Mutations in an antibody Fv against a Fusarium RanBP2-type domain-containing protein

This site asks a binder to cover exposed aromatic and aliphatic side chains while accommodating the lysines and the aspartate that lie among them. Burying nonpolar surface is generally favorable, but taking water away from a charge is costly unless a partner replaces it. The target is a RanBP2-type domain-containing protein from the Fusarium sambucinum species complex, possibly a single domain of it, and the binder is an antibody Fv. All structures and binding changes described here are computational predictions, not experimental observations.

Target sequence: MAPITGIIDIHKNWRCDCGTINSIAEKYCTNCKEPRKKGSHALTHNNLKIGTLGTVFTDGREHWLYDKYSVDAYNLVVAEGC

Starting design: VH: QVQLVQSGAEVKKPGSSVKVSCKASGYTFIYYHIHWVRQAPGQGLEWMGWIIPQNGITQYNEKFKGRVTITADKSTSTAYMELSSLRSEDTAVYYCAREDNGLDYWGQGTTVTVSS VL: DIQMTQSPSSLSASVGDRVTITCKASQNINLRLAWYQQKPGKAPKSLISSFFILQSGVPSRFSGSGSGTDFTLTISSLQPEDFATYFCQQHNNLPSTFGQGTKVEIK

Computed backbone of the complex, before any changes:
């Protein structure tokens, strides 16, 4: 399986269409057993939505679409010490 | 069927405040971020600010610094925008919109008229 | 702040015409550009999101293209329901900013 590319460091979890939150390491939802697909949410460790899965290529590579100002807002809060 | 339903039109005097509500339905409110955008008569669109309903974090357009407050109530799935110290140039239609790599669903708009 | 400049400000076209509207950003916005349609008295409607993704329920005659600072909305064959004002929006930097709009009118 090709490595996941373009995953930014703060992207720790994903939300399935069924609502279940899964670790980024889980390619399949732990509840509904469906693979993550276009529209799955990209989440931080505290489950803030920072983007969505745009494409899963046939070789297993994933293209996540990050909302830059959500990422910047999260990084600013973390940098300021909570 | 994602829907954002805003509170009704308001007529206000200069110097007063207005608070517009935006009730979300058809999706899980805390999963998505809410933006506020206004449009003066015959004018383009102007971004005012946004909120992360999950944790209440906001950011505002510097143009409105000190006059705009955006809040969210998770229990009612409702976002609010309050604009204070109203001026005649604040006369506009105010929209809430849901974010998903752009603003994918918009409220119907709330007309705020500021006149002496 | 990033300025978004649309061209033209207005245009007249006939049903069946190919229409192009351009949007220029004052700096690179990393393909974080959206397009909206607005009819009089109505809220804007999302047409195309970041990376030129066509929104659900939007006809395939609408498409987005571009790179860097220069972006284009294309309507391949204009229909009667497409007479409206169109706006671009960058969402790469805060404050998010919109183009001034392009009014598409019947010829």
């Amino acid at each position: 399986m090709a490595p996941i590319t373009g995953i930014i460091d703060i992207h720790k979890n994903w939300r399935c269409d069924c609502g279940t939150i899964n670790s980024i390491a889980e390619k399949y939802c732990t509840n509904c057993k469906e693979p993550r697909k276009k529209g799955s949410h990209a989440l931080t460790h505290n489950n803030l939505k920072i983007g969505t899965l745009g494409t899963v290529f046939t070789d297993g590579r994933e293209h996540w679409l990050y909302d830059k100002y959500s990422v910047d807002a999260y990084n600013l809060v973390v940098a300021e010490g909570c | 069927q994602v829907q954002l339903v805003q509170s009704g039109a308001e007529v206000k005097k200069p110097g007063s405040s207005v608070k517009v509500s935006c009730k979300a339905s058809g999706y899980t409110f805390i999963y998505y971020h809410i933006h506020w955008v206004r449009q003066a008569p015959g004018q383009g669109l102007e971004w005012m600010g946004w909120i992360i309903p999950q944790n209440g974090i906001t950011q505002y357009n510097e143009k409105f610094k000190g006059r705009v407050t955006i809040t969210a109530d998770k229990s009612t799935s409702t976002a609010y925008m309050e604009l204070s110290s109203l001026r005649s140039e604040d006369t506009a239609v105010y929209y809430c919109a849901r974010e998903d790599n752009g603003l994918d669903y918009w409220g119907q708009g709330t007309t705020v008229t500021v006149s002496s | 702040d990033i300025q978004m400049t649309q061209s033209p400000s207005s245009l007249s076209a006939s049903v069946g015409d190919r229409v192009t509207i351009t949007c220029k950003a004052s700096q690179n916005i990393n393909l974080r550009l959206a397009w909206y349609q607005q009819k009089p008295g109505k809220a804007p409607k999302s047409l195309i999101s970041s990376f030129f993704i066509l929104q659900s329920g939007v006809p395939s005659r609408f498409s987005g293209s571009g790179s860097g600072t220069d972006f284009t909305l294309t309507i391949s064959s204009l229909q009667p329901e497409d007479f409206a004002t169109y706006f671009c929006q960058q969402h790469n930097n805060l404050p998010s900013t919109f183009g001034q709009g392009t009014k598409v009118e019947i010829k």

Numbering is sequential along each chain and follows no antibody scheme. At the start, heavy-chain His35 and Trp50 and light-chain His91 and Leu94 gather around Tyr69 on a target helix. Each mutant is made from and compared with the working design, meaning the best design so far.

1. Heavy-chain Ile52Phe changes a CDR-H2 residue that only grazes target Leu48. Predicted affinity decreases sharply, and Ile52 stays. The mutant has no reliable modelled pose, so its contacts cannot explain the result, though the ring may be too bulky for this position.

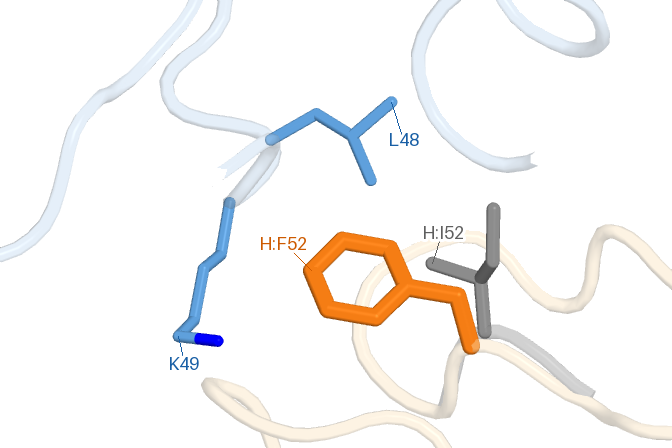
Heavy-chain Ile52Phe laid onto the earlier design's pose near target Leu48 and Lys49, with the old side chain gray, the new one orange and target residues blue. Here and below, any dashes link polar atoms that lie close in one sampled model; the description keeps to bonds found in a majority of the models.

2. Heavy-chain Tyr32Lys/light-chain Leu94Phe alters CDR-H1 and CDR-L3 together. The tyrosine hydrogen-bonds to target His41 and lies against both it and Lys49, while the leucine contacts target Tyr69. This mutant is a much poorer predicted binder and is dropped. It cannot be placed on the target with confidence. A new positive charge beside target Lys49 or crowding at Tyr69 could be responsible, but the two mutations are not separated.

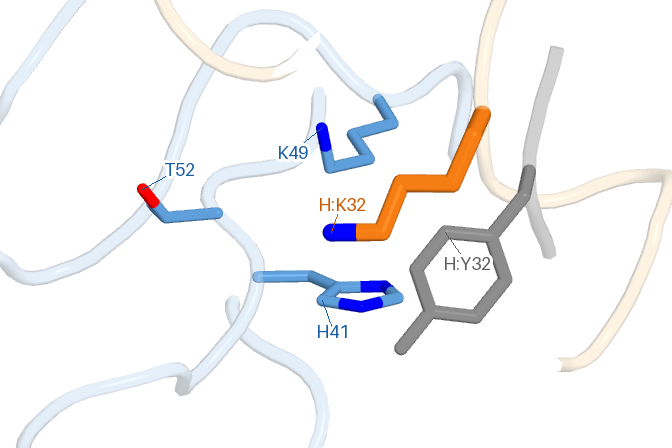
Heavy-chain Tyr32Lys with target His41, Lys49 and Thr52.

3. Light-chain Asn92Asp puts a negative charge in CDR-L3, where the asparagine makes marginal contact with target Lys68. Predicted affinity is essentially unchanged, and Asn92 is retained. The aspartate merely brushes target Lys68 and Tyr69, and heavy-chain Trp50 loses contact with target Ser70. No salt bridge forms, which may be why the charge brings no benefit.

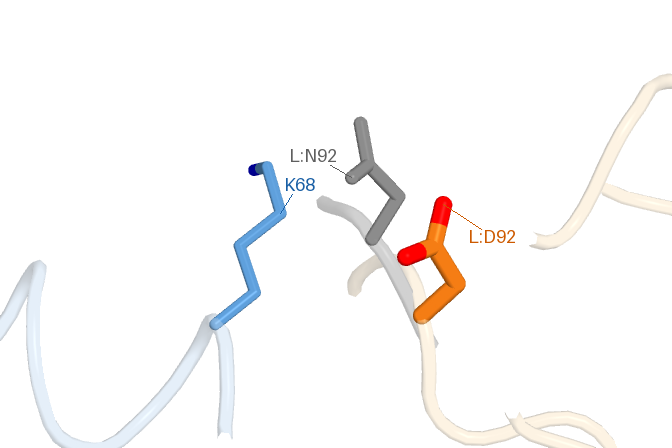
Light-chain Asn92Asp beside target Lys68.

4. Light-chain Asn92Tyr replaces the same asparagine, at the fringe of target Lys68, with an aromatic residue. The mutant is about as good a predicted binder as the working design and is not adopted. The tyrosine rests against target Lys68 and hydrogen-bonds to it through its own backbone, and light-chain Asn93 also bonds to that lysine. Heavy-chain His33 takes over from Trp50 in packing against target Ser70. The added contacts bring no evident net gain.

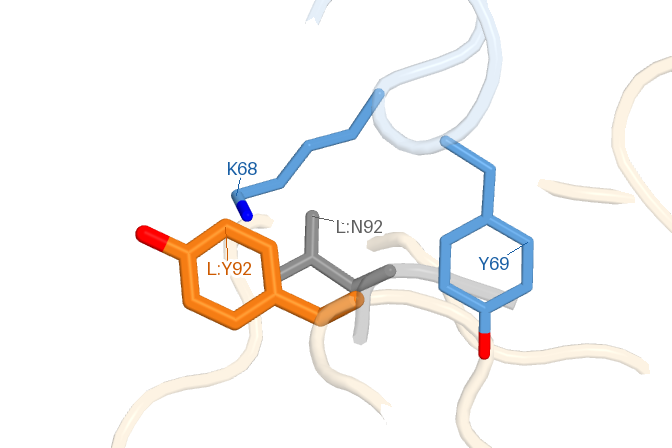
Light-chain Asn92Tyr with target Lys68 and Tyr69.

5. Heavy-chain Ile52Leu exchanges the isoleucine that skims target Leu48 for its isomer. The modelled interface deteriorates severely, so the mutation is discarded. No dependable pose emerges. Since both leucine and phenylalanine fare badly, size alone is an unlikely explanation, and the beta-branched shape of isoleucine may support CDR-H2.

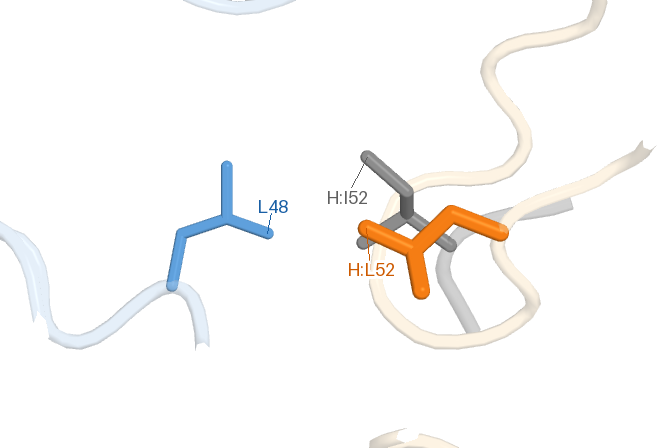
Heavy-chain Ile52Leu near target Leu48.

6. Heavy-chain Gln54Trp replaces a CDR-H2 glutamine that hydrogen-bonds to the backbone of target Asn46. There is a large decrease in predicted affinity, and Gln54 stays. The pose is too uncertain to assign new contacts. Plausibly, the rigid indole cannot reproduce the flexible amide's bond or fit against this target loop.

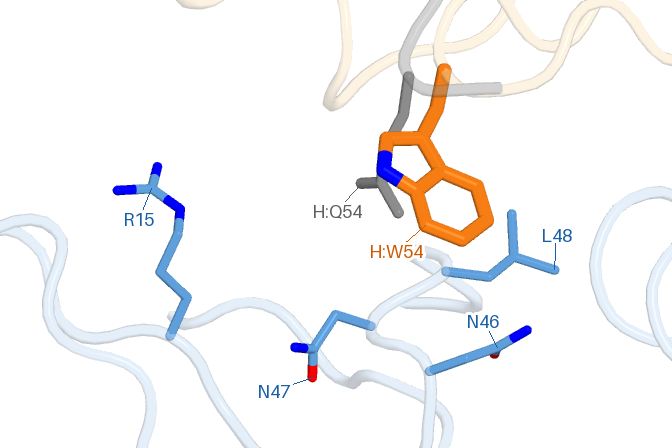
Heavy-chain Gln54Trp with target Arg15, Asn46, Asn47 and Leu48.

7. Light-chain Arg32Tyr/His91Leu changes a CDR-L1 arginine that hydrogen-bonds to the backbone of target Tyr66 and a CDR-L3 histidine that lies against target Tyr69. The modelled interface improves, and both mutations enter the working design. The new tyrosine leans on target Lys68, and the leucine maintains contact with target Tyr69. That target tyrosine gains hydrogen bonds with light-chain Ser96 and the backbone of light-chain Gln90, while heavy-chain Trp50 loses contact with target Ser70. Removing a positive charge near the lysine and seating Tyr69 better could both help, but neither mutation can be credited alone.

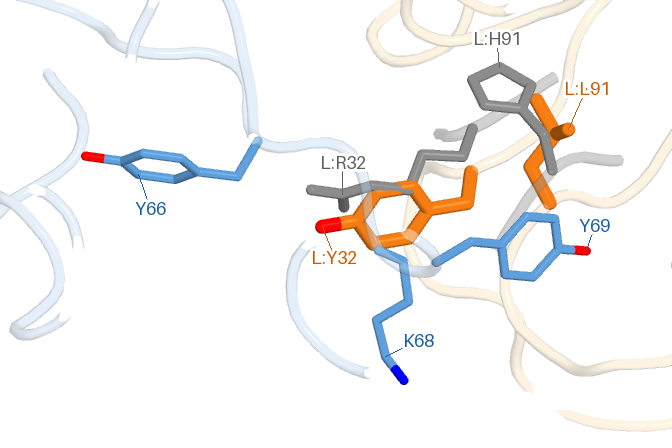
Light-chain Arg32Tyr/His91Leu with target Tyr66, Lys68 and Tyr69.

8. Light-chain Tyr32Leu/Asn93Arg replaces the tyrosine resting on target Lys68 and a CDR-L3 asparagine whose backbone bonds to target Tyr69. The result is a far poorer predicted binder, and neither mutation is kept. The leucine still contacts target Lys68, but the arginine lacks the hydrogen bond and hardly reaches Tyr69. The cost may come from that lost bond, the missing aromatic ring or the added positive charge.

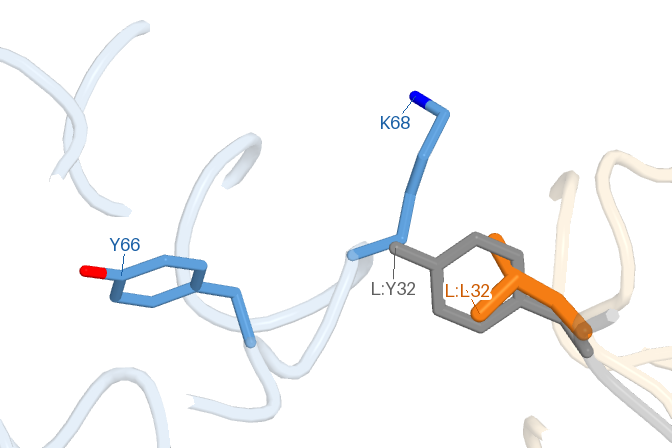
Light-chain Tyr32Leu with target Tyr66 and Lys68.

9. Light-chain Tyr32Trp enlarges the ring that contacts target Lys68. Predicted affinity decreases steeply, and the working design keeps its tyrosine. The tryptophan lies against target Leu65, Tyr66 and Asp67 instead, and the backbone of light-chain Gln90 loses its bond to target Tyr69. The larger ring seems to shift how the light chain sits, suggesting that aromatic character alone is insufficient.

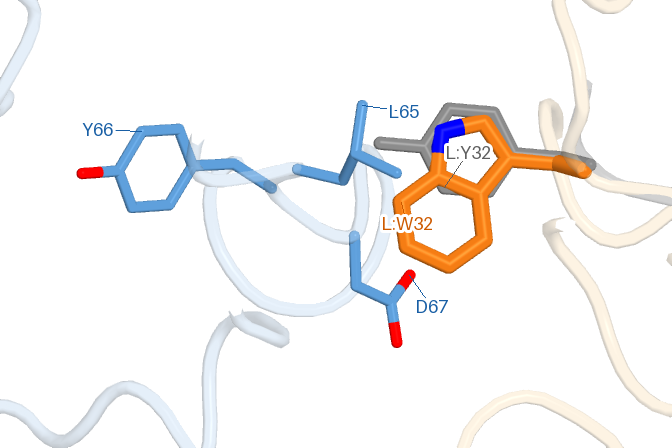
Light-chain Tyr32Trp with target Leu65, Tyr66 and Asp67, the old binder laid onto the new pose.

10. Light-chain Ser96Pro changes a CDR-L3 serine that both touches and hydrogen-bonds to target Tyr69. The modelled interface deteriorates greatly, and Ser96 remains. No trustworthy pose is available to show why. Proline has neither a hydroxyl nor a backbone NH and restricts the backbone, so it may remove the bond and distort the loop.

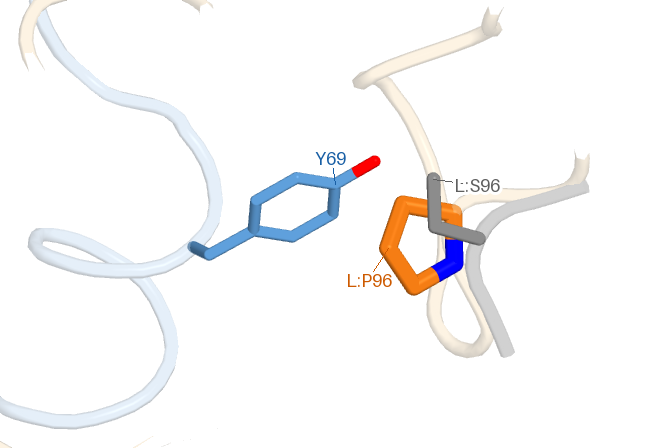
Light-chain Ser96Pro beside target Tyr69.

11. Heavy-chain Tyr31Gly removes a CDR-H1 side chain that lies against target Arg15 and His41. A much poorer predicted binder results, and it is set aside. The glycine makes only a backbone-to-backbone hydrogen bond with target Lys49. This probably cannot make up for the lost ring contacts and a more flexible loop.

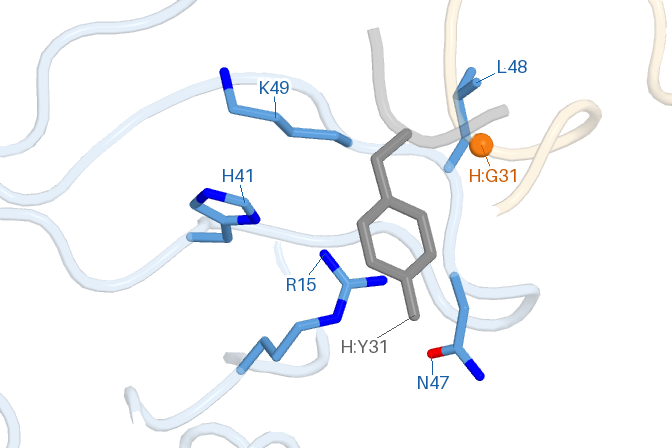
Heavy-chain Tyr31Gly with target Arg15, His41, Asn47, Leu48 and Lys49.

12. Heavy-chain His33Leu replaces a CDR-H1 histidine that contacts and hydrogen-bonds to target Ser70. Predicted affinity increases greatly, and the mutation is carried forward. The leucine fits against target Leu48, Ser70 and Ala73, and heavy-chain Ile52 now reaches Ala73 too. Heavy-chain Tyr31 and Tyr32 both leave target His41, with Tyr31 gaining contact with target Asn47 and a backbone-to-backbone bond with target Lys49. A nonpolar side chain apparently suits this patch between loop and helix well enough to outweigh the lost hydrogen bonds.

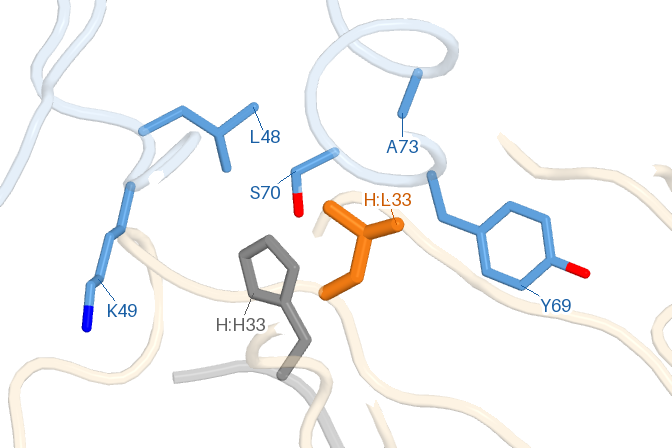
Heavy-chain His33Leu with target Leu48, Lys49, Tyr69, Ser70 and Ala73.

13. Heavy-chain Asn55Phe changes a CDR-H2 asparagine that scarcely reaches target Val77. The mutant is a better predicted binder and becomes the working design. The ring settles against target Asn46, Tyr74 and Val77, and heavy-chain Ile57 gains contact with target Leu76. Heavy-chain Gln54 loses a hydrogen bond to target Asn46 but still bonds to its backbone. Covering more of the helix's hydrophobic surface is the likely benefit.

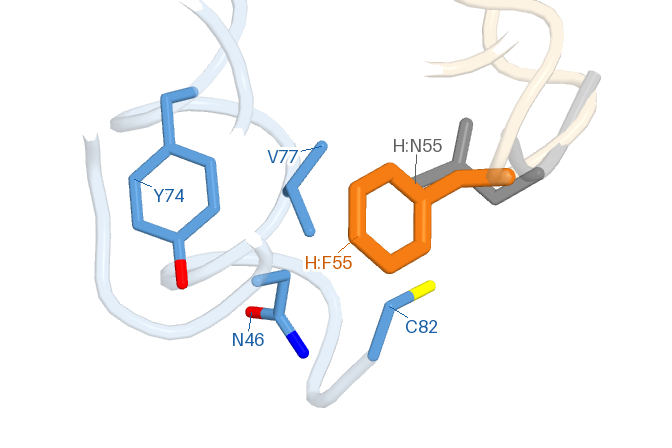
Heavy-chain Asn55Phe with target Asn46, Tyr74, Val77 and Cys82.

14. Heavy-chain Asp100Lys/light-chain Ser96Gly reverses a charge in CDR-H3 and removes a hydroxyl in CDR-L3. The aspartate forms a salt bridge with target Lys49, although it also lies near the like-charged target Asp67, and the serine bonds to target Tyr69. The modelled interface deteriorates sharply, and the pair is rejected. The lysine only grazes target Lys49, Thr52 and Asp67, while the glycine bonds to Tyr69 through its own backbone. Among other shifts, heavy-chain Leu33 and Phe55 lose target Leu48 and Tyr74, respectively. The broken salt bridge is a plausible cause, but the glycine may contribute.

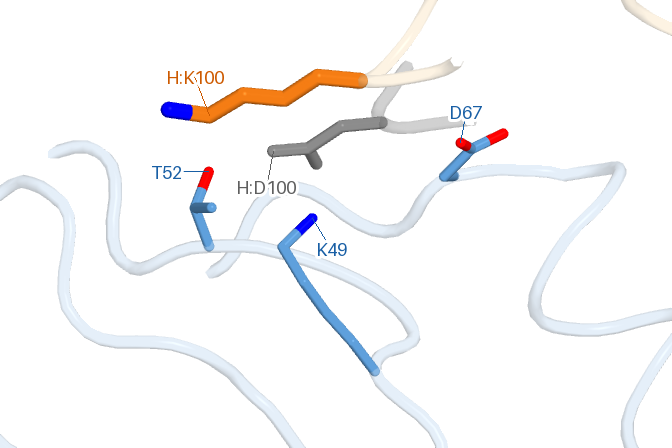
Heavy-chain Asp100Lys with target Lys49, Thr52 and Asp67.

15. Light-chain Phe51Ala trims a CDR-L2 ring that rests on target Leu65. Predicted affinity decreases, so Phe51 is kept. The alanine has no lasting target contact. Heavy-chain Asn101 gains a bond to target Thr52, but it and heavy-chain Glu99 stop packing against target Asp67, and light-chain Gln90 loses its bond to target Tyr69. The ring probably steadies this side of the interface through hydrophobic contact.

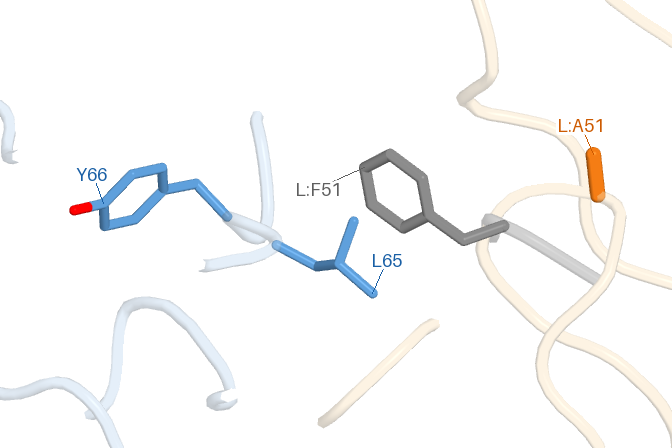
Light-chain Phe51Ala with target Leu65 and Tyr66.

16. Light-chain Ser96Asp puts a carboxylate in place of the hydroxyl of the serine that bonds to target Tyr69. This mutant is a poorer predicted binder and is not retained. The aspartate still touches Tyr69 but makes no hydrogen bond to it. An unpaired charge beside the ring is likely less suitable than a small neutral polar group.

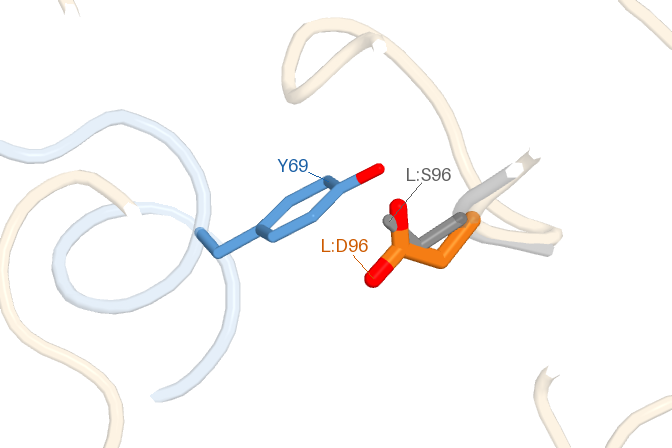
Light-chain Ser96Asp beside target Tyr69.

17. Heavy-chain Ile30Met changes a CDR-H1 residue in glancing contact with target Leu48. Predicted affinity holds about steady, and Ile30 stays. The methionine makes the same faint contact, suggesting that neither side chain contributes much to the interface.

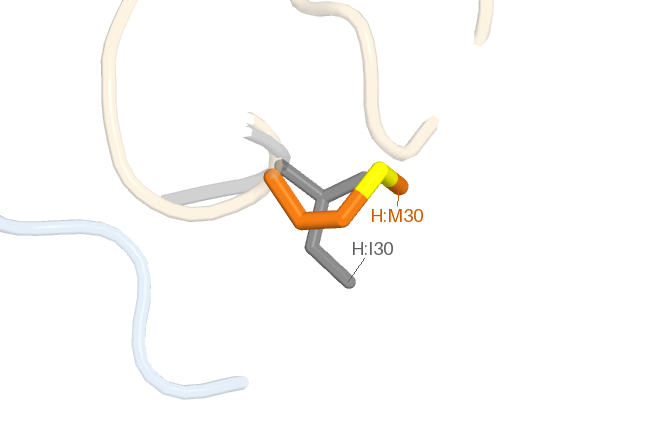
Heavy-chain Ile30Met, with no target residue close enough to be drawn.

18. Heavy-chain Asp100Leu removes the charge that pairs with target Lys49 and sits near target Asp67. Predicted affinity decreases strongly, leaving the working design as it is. The leucine contacts target His41, Lys49 and Thr52, and some contacts appear elsewhere, but heavy-chain Leu33 loses target Leu48 and Ser70 and heavy-chain Phe55 loses target Tyr74. In line with mutant 14, the salt bridge appears to position the heavy chain and to outweigh any repulsion from Asp67.

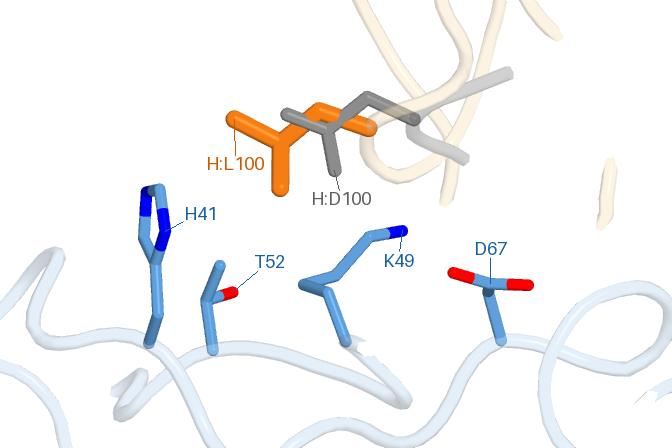
Heavy-chain Asp100Leu with target His41, Lys49, Thr52 and Asp67.

The best design overall is mutant 13, which carries heavy-chain His33Leu/Asn55Phe and light-chain Arg32Tyr/His91Leu. It is a far better predicted binder than the starting design, and its interface is modelled with confidence.

Final design: VH: QVQLVQSGAEVKKPGSSVKVSCKASGYTFIYYLIHWVRQAPGQGLEWMGWIIPQFGITQYNEKFKGRVTITADKSTSTAYMELSSLRSEDTAVYYCAREDNGLDYWGQGTTVTVSS VL: DIQMTQSPSSLSASVGDRVTITCKASQNINLYLAWYQQKPGKAPKSLISSFFILQSGVPSRFSGSGSGTDFTLTISSLQPEDFATYFCQQLNNLPSTFGQGTKVEIK

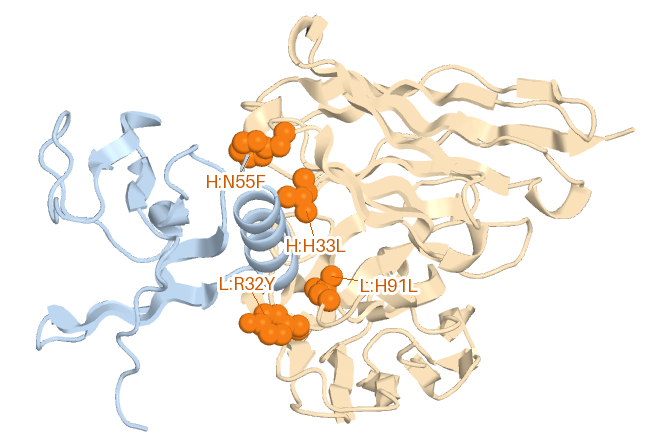
The whole final complex, with the target pale blue, the binder pale orange and the side chains that differ from the start as orange spheres.

For this target, the predictions favor nonpolar coverage of the helix and its neighboring loop. Leucine at heavy-chain 33 spans target Leu48, Ser70 and Ala73, and phenylalanine at heavy-chain 55 covers target Tyr74 and Val77. Target Tyr69 is the center of the interface, surrounded by heavy-chain His35, Trp50 and Glu99 and light-chain Leu91 and Leu94, with a small neutral hydrogen-bonding partner, serine, preferred at light-chain 96. Tyrosine at light-chain 32, against target Lys68, is favored in combination with light-chain Leu91.

Around this core, the predictions favor keeping heavy-chain Asp100 paired with target Lys49, heavy-chain Gln54 bonded to the backbone of target Asn46, and the rings of heavy-chain Tyr31 and light-chain Phe51. They argue against tryptophan at light-chain 32 or heavy-chain 54, proline or aspartate at light-chain 96, and trading the salt bridge for nonpolar contact. Sparse contact does not make a position free to vary: heavy-chain 30 and light-chain 92 tolerate the mutations tried, but at heavy-chain 52 even leucine in place of isoleucine is predicted to be very costly.